A nanobody against a bacterial pterin-4-alpha-carbinolamine dehydratase

The surface this nanobody covers lies on a putative bacterial pterin-4-alpha-carbinolamine dehydratase. It consists of the last helix and tail of the target chain, together with the end of an early helix and the loop that follows. All structures and binding effects described here are computed, and experiments would be needed to confirm them.

Target sequence: MQLTEEQINELLRGHPDWARNGDGIERTFEFGSFVAAFGFMSSVALISENLFHHPEWRNVYGTVQIRITDHDAGGISTNDLAWIERVDALL

Starting nanobody: QVQLVESGGGLVRTGGSLRLSCAASGSTADIRRMKWYRQAPGLQREWIATIYLSGRTKYASSVEGRFTGSRENEETVYLYLNNLEPEDTAVYYCEVFDFRTEEYYWGQGTQVTVSS

Backbone model:
């Protein structure tokens, strides 16, 4: 469930827009308008609720900053990987 | 579940070009992006490209500008390898994530060899 350091490194190599920060993985998204940013966030919310796996995030206008981690696993896990795959597919 | 078949590898000279293809099949698979990786002997597997269902593509810096990914349909993608160098010699793999089962699948790989 929790990923090993090697698995995390391989994950990051395959998802170059995401970066590790401590026990979580982060990405910043830039949109041309608030409406585009909010629409994206709404889609992420639906994904998160469907997986019951929710991010920490911040939105200012067209910028959305996201951090994901698996608190139950104590770090980065296969749940984060599934979540990232679904979020990246929105774009 | 999901079967992936890569093809198009071969032997080419430095500066040459190849087109790789990856075809996915599976009765209930939900595939929304396909990735290309490569692995040279003795090295770690390296991500090189992602092709999304939307047609959007992303590339590793090592290949950007030389390699181009495209999608023919939901189940088939291409990777155009241009201006090849000996350092591009590797087995090239495609990989998918089945959004229905949340499982990863890999192809068997196709060998690309670039001679000086």
């Amino acid at each position: 469930m929790q990923l090993t350091e090697e698995q995390i490194n391989e994950l990051l190599r395959g998802h170059p827009d995401w970066a590790r920060n401590g026990d979580g993985i982060e990405r910043t998204f830039e949109f041309g308008s608030f409406v585009a940013a909010f629409g994206f966030m709404s889609s992420v919310a639906l994904i998160s609720e469907n997986l019951f796996h929710h991010p920490e995030w911040r939105n200012v206008y067209g910028t959305v900053q996201i951090r994901i981690t698996d608190h139950d696993a104590g770090g980065i896990s296969t749940n984060d990987l599934a979540w990232i795959e679904r979020v990246d597919a929105l774009l | 579940q999901v079967q992936l078949v890569e093809s198009g590898g071969g032997l080419v000279r430095t500066g040459g070009s190849l087109r790789l293809s990856c075809a996915a099949s599976g009765s209930t698979a939900d595939i929304r992006r396909m990735k290309w990786y490569r692995q040279a002997p003795g090295l770690q597997r390296e991500w090189i490209a992602t092709i999304y269902l939307s047609g959007r593509t992303k590339y590793a810096s090592s290949v950007e500008g030389r390699f181009t990914g495209s999608r023919e349909n939901e189940e088939t993608v291409y990777l155009y390898l241009n201006n090849l160098e000996p350092e591009d010699t590797a087995v090239y793999y495609c990989e998918v994530f089945d959004f229905r089962t949340e499982e990863y699948y890999w192809g068997q790989g196709t060998q690309v060899t670039v001679s000086s």

Numbering runs sequentially along each chain, without an antibody scheme. Each round is compared with the reference, the best design so far, which at first is the starting nanobody.

In round 1, R32K/F99L is computed to be unfavorable. In the reference, binder R32 in CDR1 sits near the like charge of target R86, while F99 in CDR3 packs against E85, R86 and A89 and hydrogen-bonds to R86 through its backbone. The variant has no reliable pose, and neither substitution can be blamed individually.

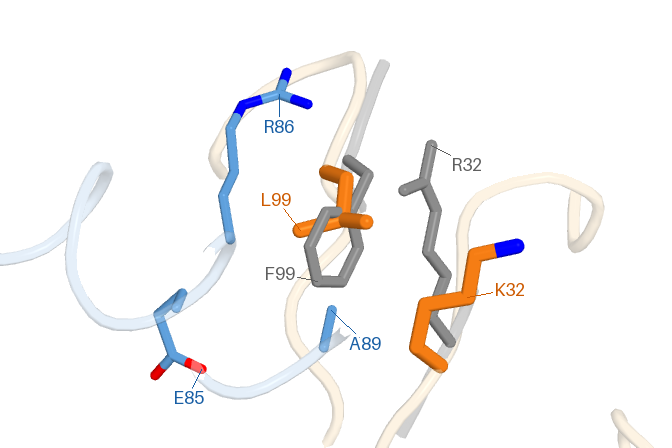
R32K/F99L near target E85, R86 and A89, with old side chains gray, new ones orange and target residues blue. The close-ups each come from a single predicted structure, whose polar contacts are dashed; the text counts only contacts that most of the models share.

With K35L/Y52D in round 2, predicted affinity falls sharply. Binder K35 in CDR1 hydrogen-bonds to target H15 and the G14 backbone and forms a salt bridge with E85, none of which a leucine side chain can do. Aspartate also replaces the CDR2 ring that rests on target A89. Either loss could matter, but the new pose is uncertain.

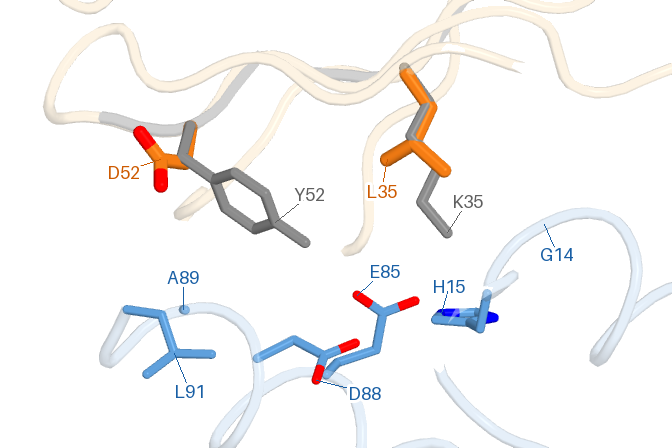
K35L/Y52D laid onto the earlier pose, with target G14, H15, E85 and A89.

L53W, in round 3, leaves predicted affinity about the same. Neither side chain at this CDR2 position makes steady contact with the target, which probably explains why the extra bulk is tolerated. Binder E102 gains packing on target A82, but the reference stays.

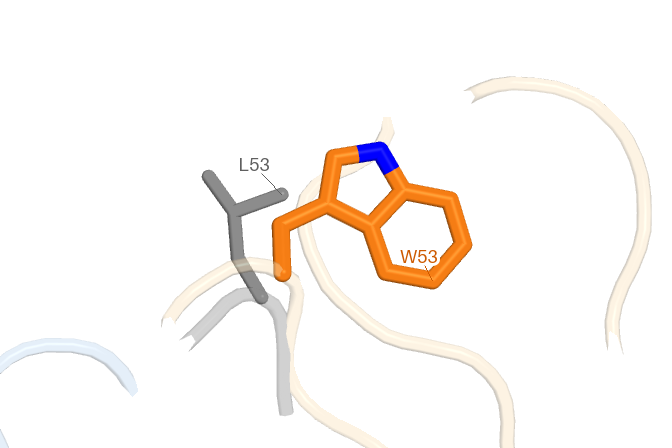
L53W, with no target residue close enough to draw.

Round 4 brings R33V/F99L, and predicted affinity rises. Binder R33 gives up a salt bridge with target E85, and the small valine just grazes D88 and A89. L99 keeps the backbone hydrogen bond to R86 and packs on R86 and A89, though no longer on E85.

Neighboring contacts shift too. Binder R32 trades its proximity to target R86 for packing on A89, Y52 packs on L91, and S54 hydrogen-bonds to the L91 backbone, while R56 loses its D88 bond and L91 packing. The smaller side chains may let the loops settle differently, though neither can take sole credit. This design becomes the reference.

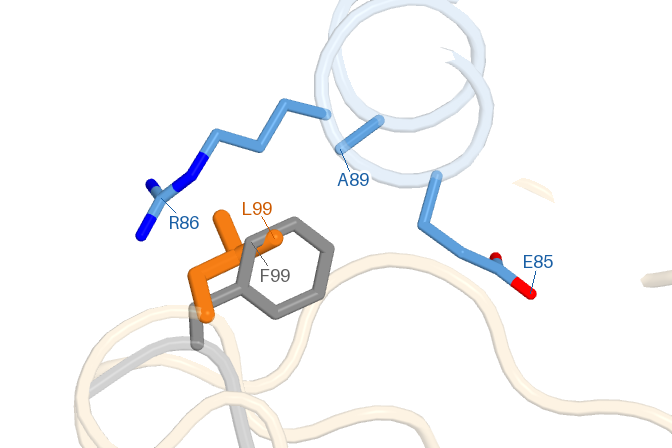
F99L beside target E85, R86 and A89.

K35Y/L53V is computed to be roughly neutral in round 5 and is not kept. Tyrosine lacks the lysine's bond to the target G14 backbone, but it hydrogen-bonds to H15 and E85 and packs on E85. Binder V53 packs on A89, where leucine only brushed L91. A long, neutral hydrogen-bond donor thus seems able to stand in for K35, at least in this pairing.

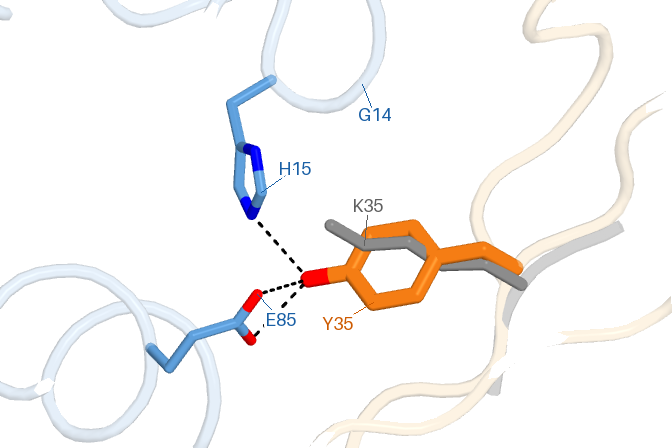
K35Y with target G14, H15 and E85.

Predicted affinity falls steeply with T50Y/K58N in round 6. In CDR2, binder T50 lightly touches target G14 and K58 forms a salt bridge with D17. Tyrosine may crowd the target loop, and the short, neutral asparagine cannot pair charges with D17. With no dependable pose, both explanations are tentative.

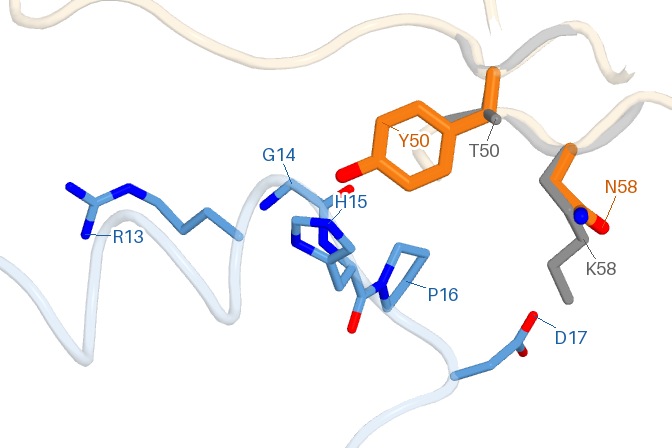
T50Y/K58N laid onto the earlier pose, with target G14, P16 and D17.

In round 7, V33I/L99I is computed to be unfavorable. Binder I33 packs more fully on target D88 and A89 than valine does. I99, however, keeps only the packing on R86, losing A89 and the backbone hydrogen bond, and binder E102 loses its salt bridge with R86. Branching close to the backbone may suit position 99 poorly, although the pair is not separated.

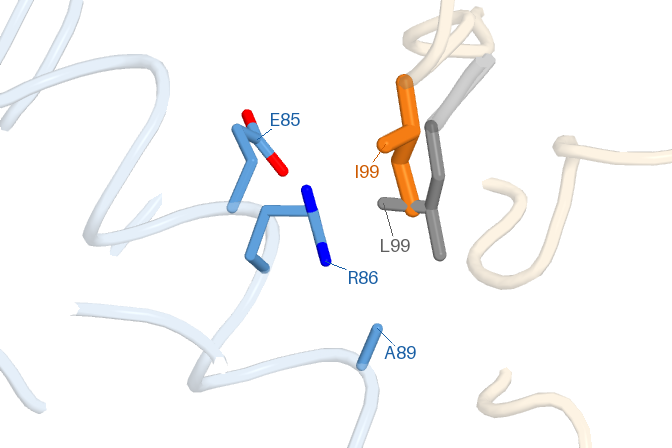
L99I beside target E85, R86 and A89.

Y52N/S54D, in round 8, is computed to be strongly unfavorable. Both binder positions address target L91, Y52 by packing and S54 by a hydrogen bond to its backbone. The variant, which cannot be placed with confidence, removes the ring and adds negative charge near the target's acidic D88, and either could be costly.

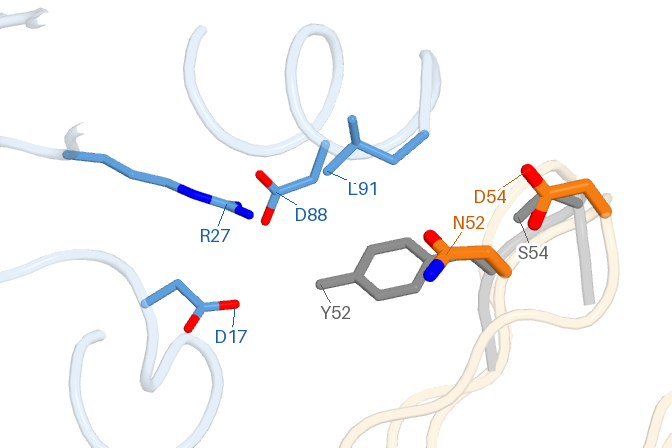
Y52N/S54D laid onto the earlier pose, with target D17, R27, D88 and L91.

Round 9 tests Y52A/R100S, and predicted affinity falls a long way, leaving no trustworthy pose. Binder R100 in CDR3 has only marginal contact with target R86, whereas Y52 packs on L91. The missing ring is therefore the likelier cause, though it is not isolated.

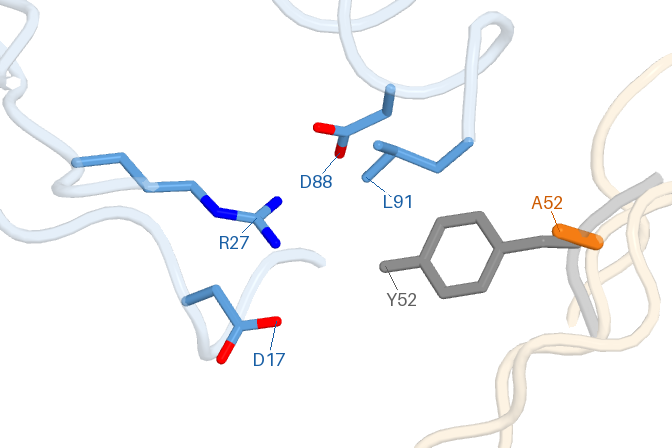
Y52A laid onto the earlier pose, with target D17, R27, D88 and L91.

K35H alone makes predicted affinity fall sharply in round 10. Histidine merely grazes target G14, and the lysine's hydrogen bonds to G14 and H15 are gone. A new bond from binder Y52 to target D17 does not compensate. Histidine is shorter than lysine or tyrosine, so reach appears to matter as well as polarity.

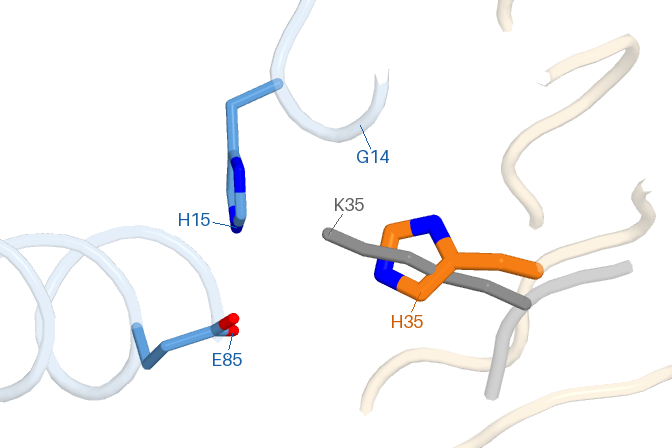
K35H with target G14, H15 and E85.

In round 11, S54N is computed to be highly unfavorable. The binder's serine hydrogen-bonds to the backbone of target L91. Asparagine can form hydrogen bonds too, but its longer amide may not fit so close to the main chain. The pose is too uncertain to check this.

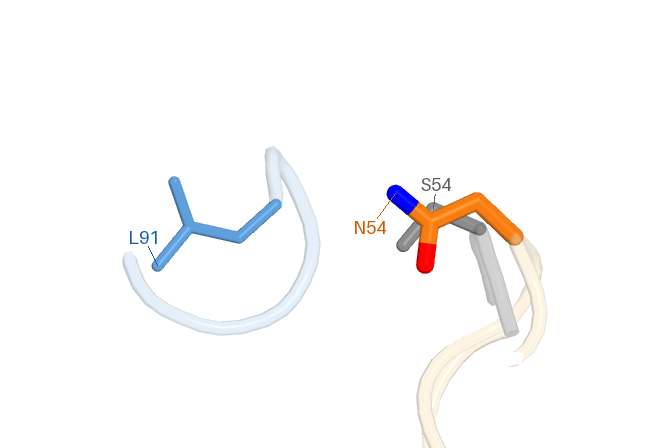
S54N beside target L91.

With V33K in round 12, predicted affinity falls far below the reference. A long, charged chain replaces the binder valine that skims target D88 and A89, and no credible pose emerges. Nearby acids evidently do not guarantee a useful salt bridge. Lysine may fit this arrangement poorly, even though arginine reached E85 in the starting design.

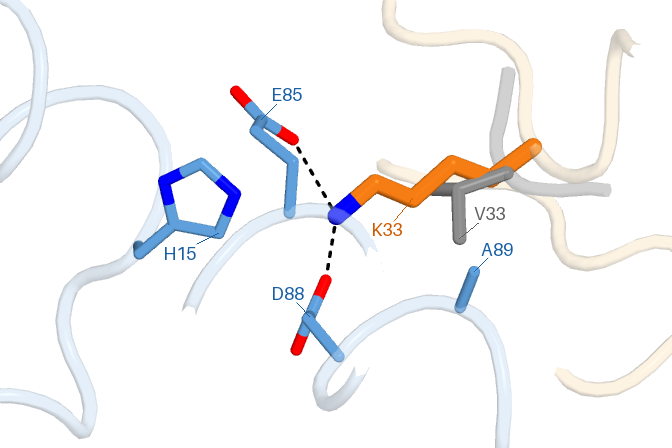
V33K among target H15, E85, D88 and A89.

Y52R/R56Y, in round 13, is computed to be very unfavorable. Binder Y52 packs on target L91, while its CDR2 neighbor R56 only just reaches it. Exchanging them leaves the pose unresolved, suggesting that a ring at 56 cannot make up for losing the one at 52.

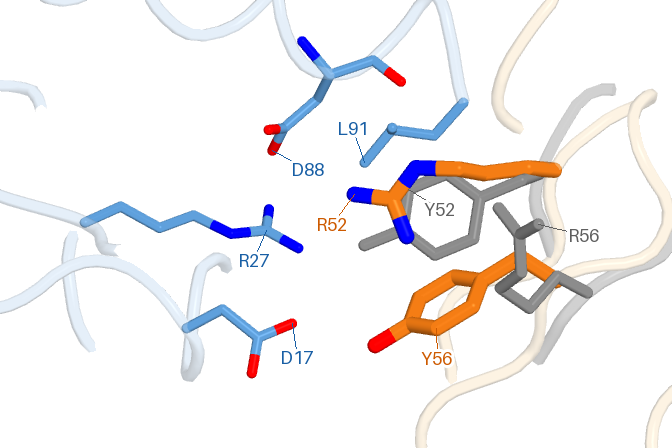
Y52R/R56Y laid onto the earlier pose, with target D17, R27, D88 and L91.

Round 14 introduces F97Y, and predicted affinity rises. Both rings at this CDR3 position pack on target E85, so the contacts do not explain the gain. A hydroxyl may simply suit the polar surroundings better. Y97 is carried into the new reference.

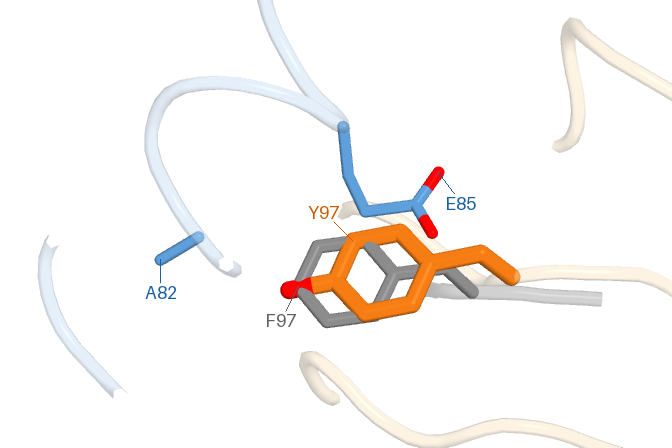
F97Y beside target A82 and E85.

Y97F/L99W is computed to be strongly unfavorable in round 15. Restoring F97 recreates the previous reference apart from the tryptophan, so the loss of a reliable pose points to L99W. The indole is probably too large for the site on target R86 and A89 that accepts leucine or phenylalanine.

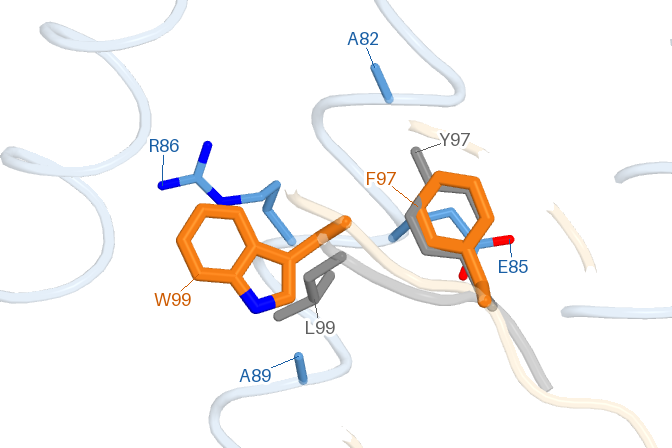
Y97F/L99W with target A82, E85, R86 and A89.

With S54T in round 16, predicted affinity falls. Threonine keeps a hydrogen bond to the backbone of target L91, but loses a second one that joins the two main chains in the reference. Its extra methyl group may hinder that close approach.

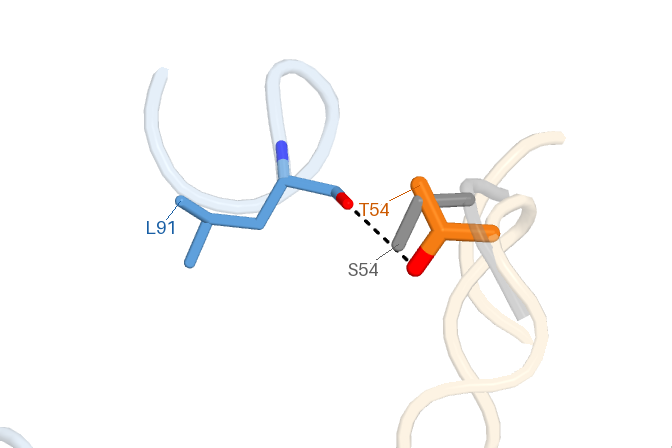
S54T beside target L91.

In round 17, K35L by itself is computed to be severely unfavorable, with no dependable pose. Leucine has no polar tip to replace the lysine's hydrogen bonds with target G14 and H15. This substitution could therefore have been enough to cause the decline in round 2.

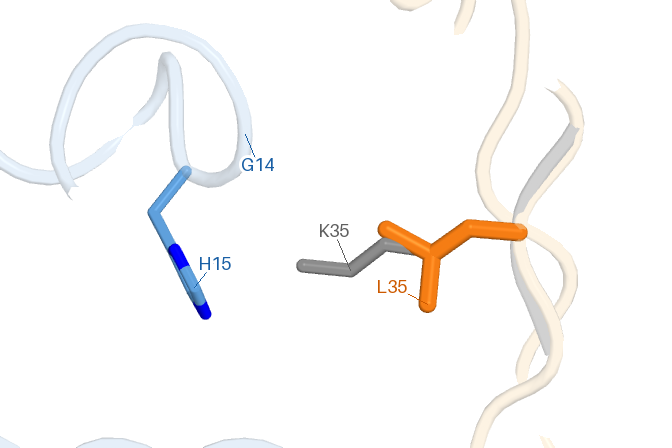
K35L laid onto the earlier pose, with target G14 and H15.

R32K/L53W is computed to be favorable in round 18 and becomes the reference. Binder K32 packs on target A89 as arginine did, W53 lightly touches A89 and L91 where leucine brushed only L91, and Y52 gains packing on D88. These modest shifts do not reveal which substitution helps. Their effects seem to depend on context, since L53W was neutral in round 3 and R32K belonged to an unfavorable pair in round 1.

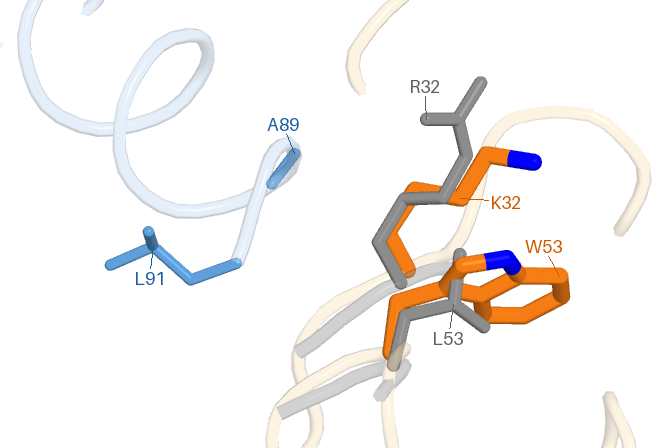
R32K/L53W with target A89 and L91.

The best design overall carries R32K/R33V/L53W/F97Y/F99L. Its predicted affinity is far above that of the start, and its interface is modelled with confidence.

Final nanobody: QVQLVESGGGLVRTGGSLRLSCAASGSTADIKVMKWYRQAPGLQREWIATIYWSGRTKYASSVEGRFTGSRENEETVYLYLNNLEPEDTAVYYCEVYDLRTEEYYWGQGTQVTVSS

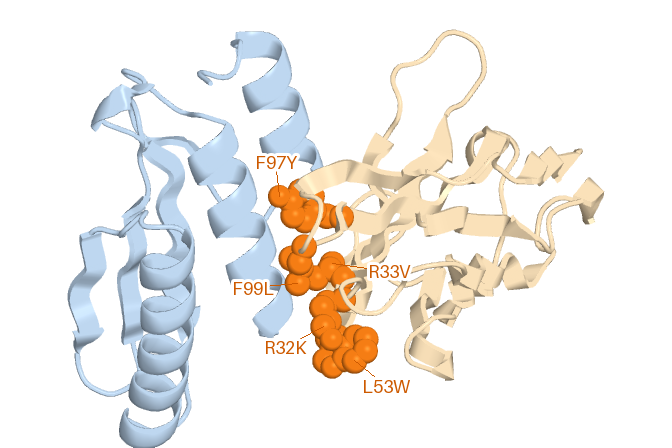
The final complex, with the target pale blue, the binder pale orange and side chains that differ from the start as orange spheres.

At the target's early loop, the predictions favor a long hydrogen-bond donor at binder position 35, lysine or perhaps tyrosine, to reach H15. They also favor keeping T50 and the salt bridge from K58 to target D17, though these were only changed together. Framework W47, never varied, packs on target G14 and P16.

Along the last helix, the predictions favor tyrosine at 97 against target E85, beside the untested Y104, which packs on L81 and hydrogen-bonds to E85. Binder L99 covers R86 and A89, with compact V33 and K32 also meeting A89. At the tail, they favor the Y52 ring against D88 and L91 and a small serine at 54 for backbone hydrogen bonding, while position 53 is comparatively tolerant.

The computed results argue against leucine or histidine at 35, lysine at 33, tryptophan at 99 and larger side chains at 54. Replacing Y52 also looks risky, although it was always altered alongside another position.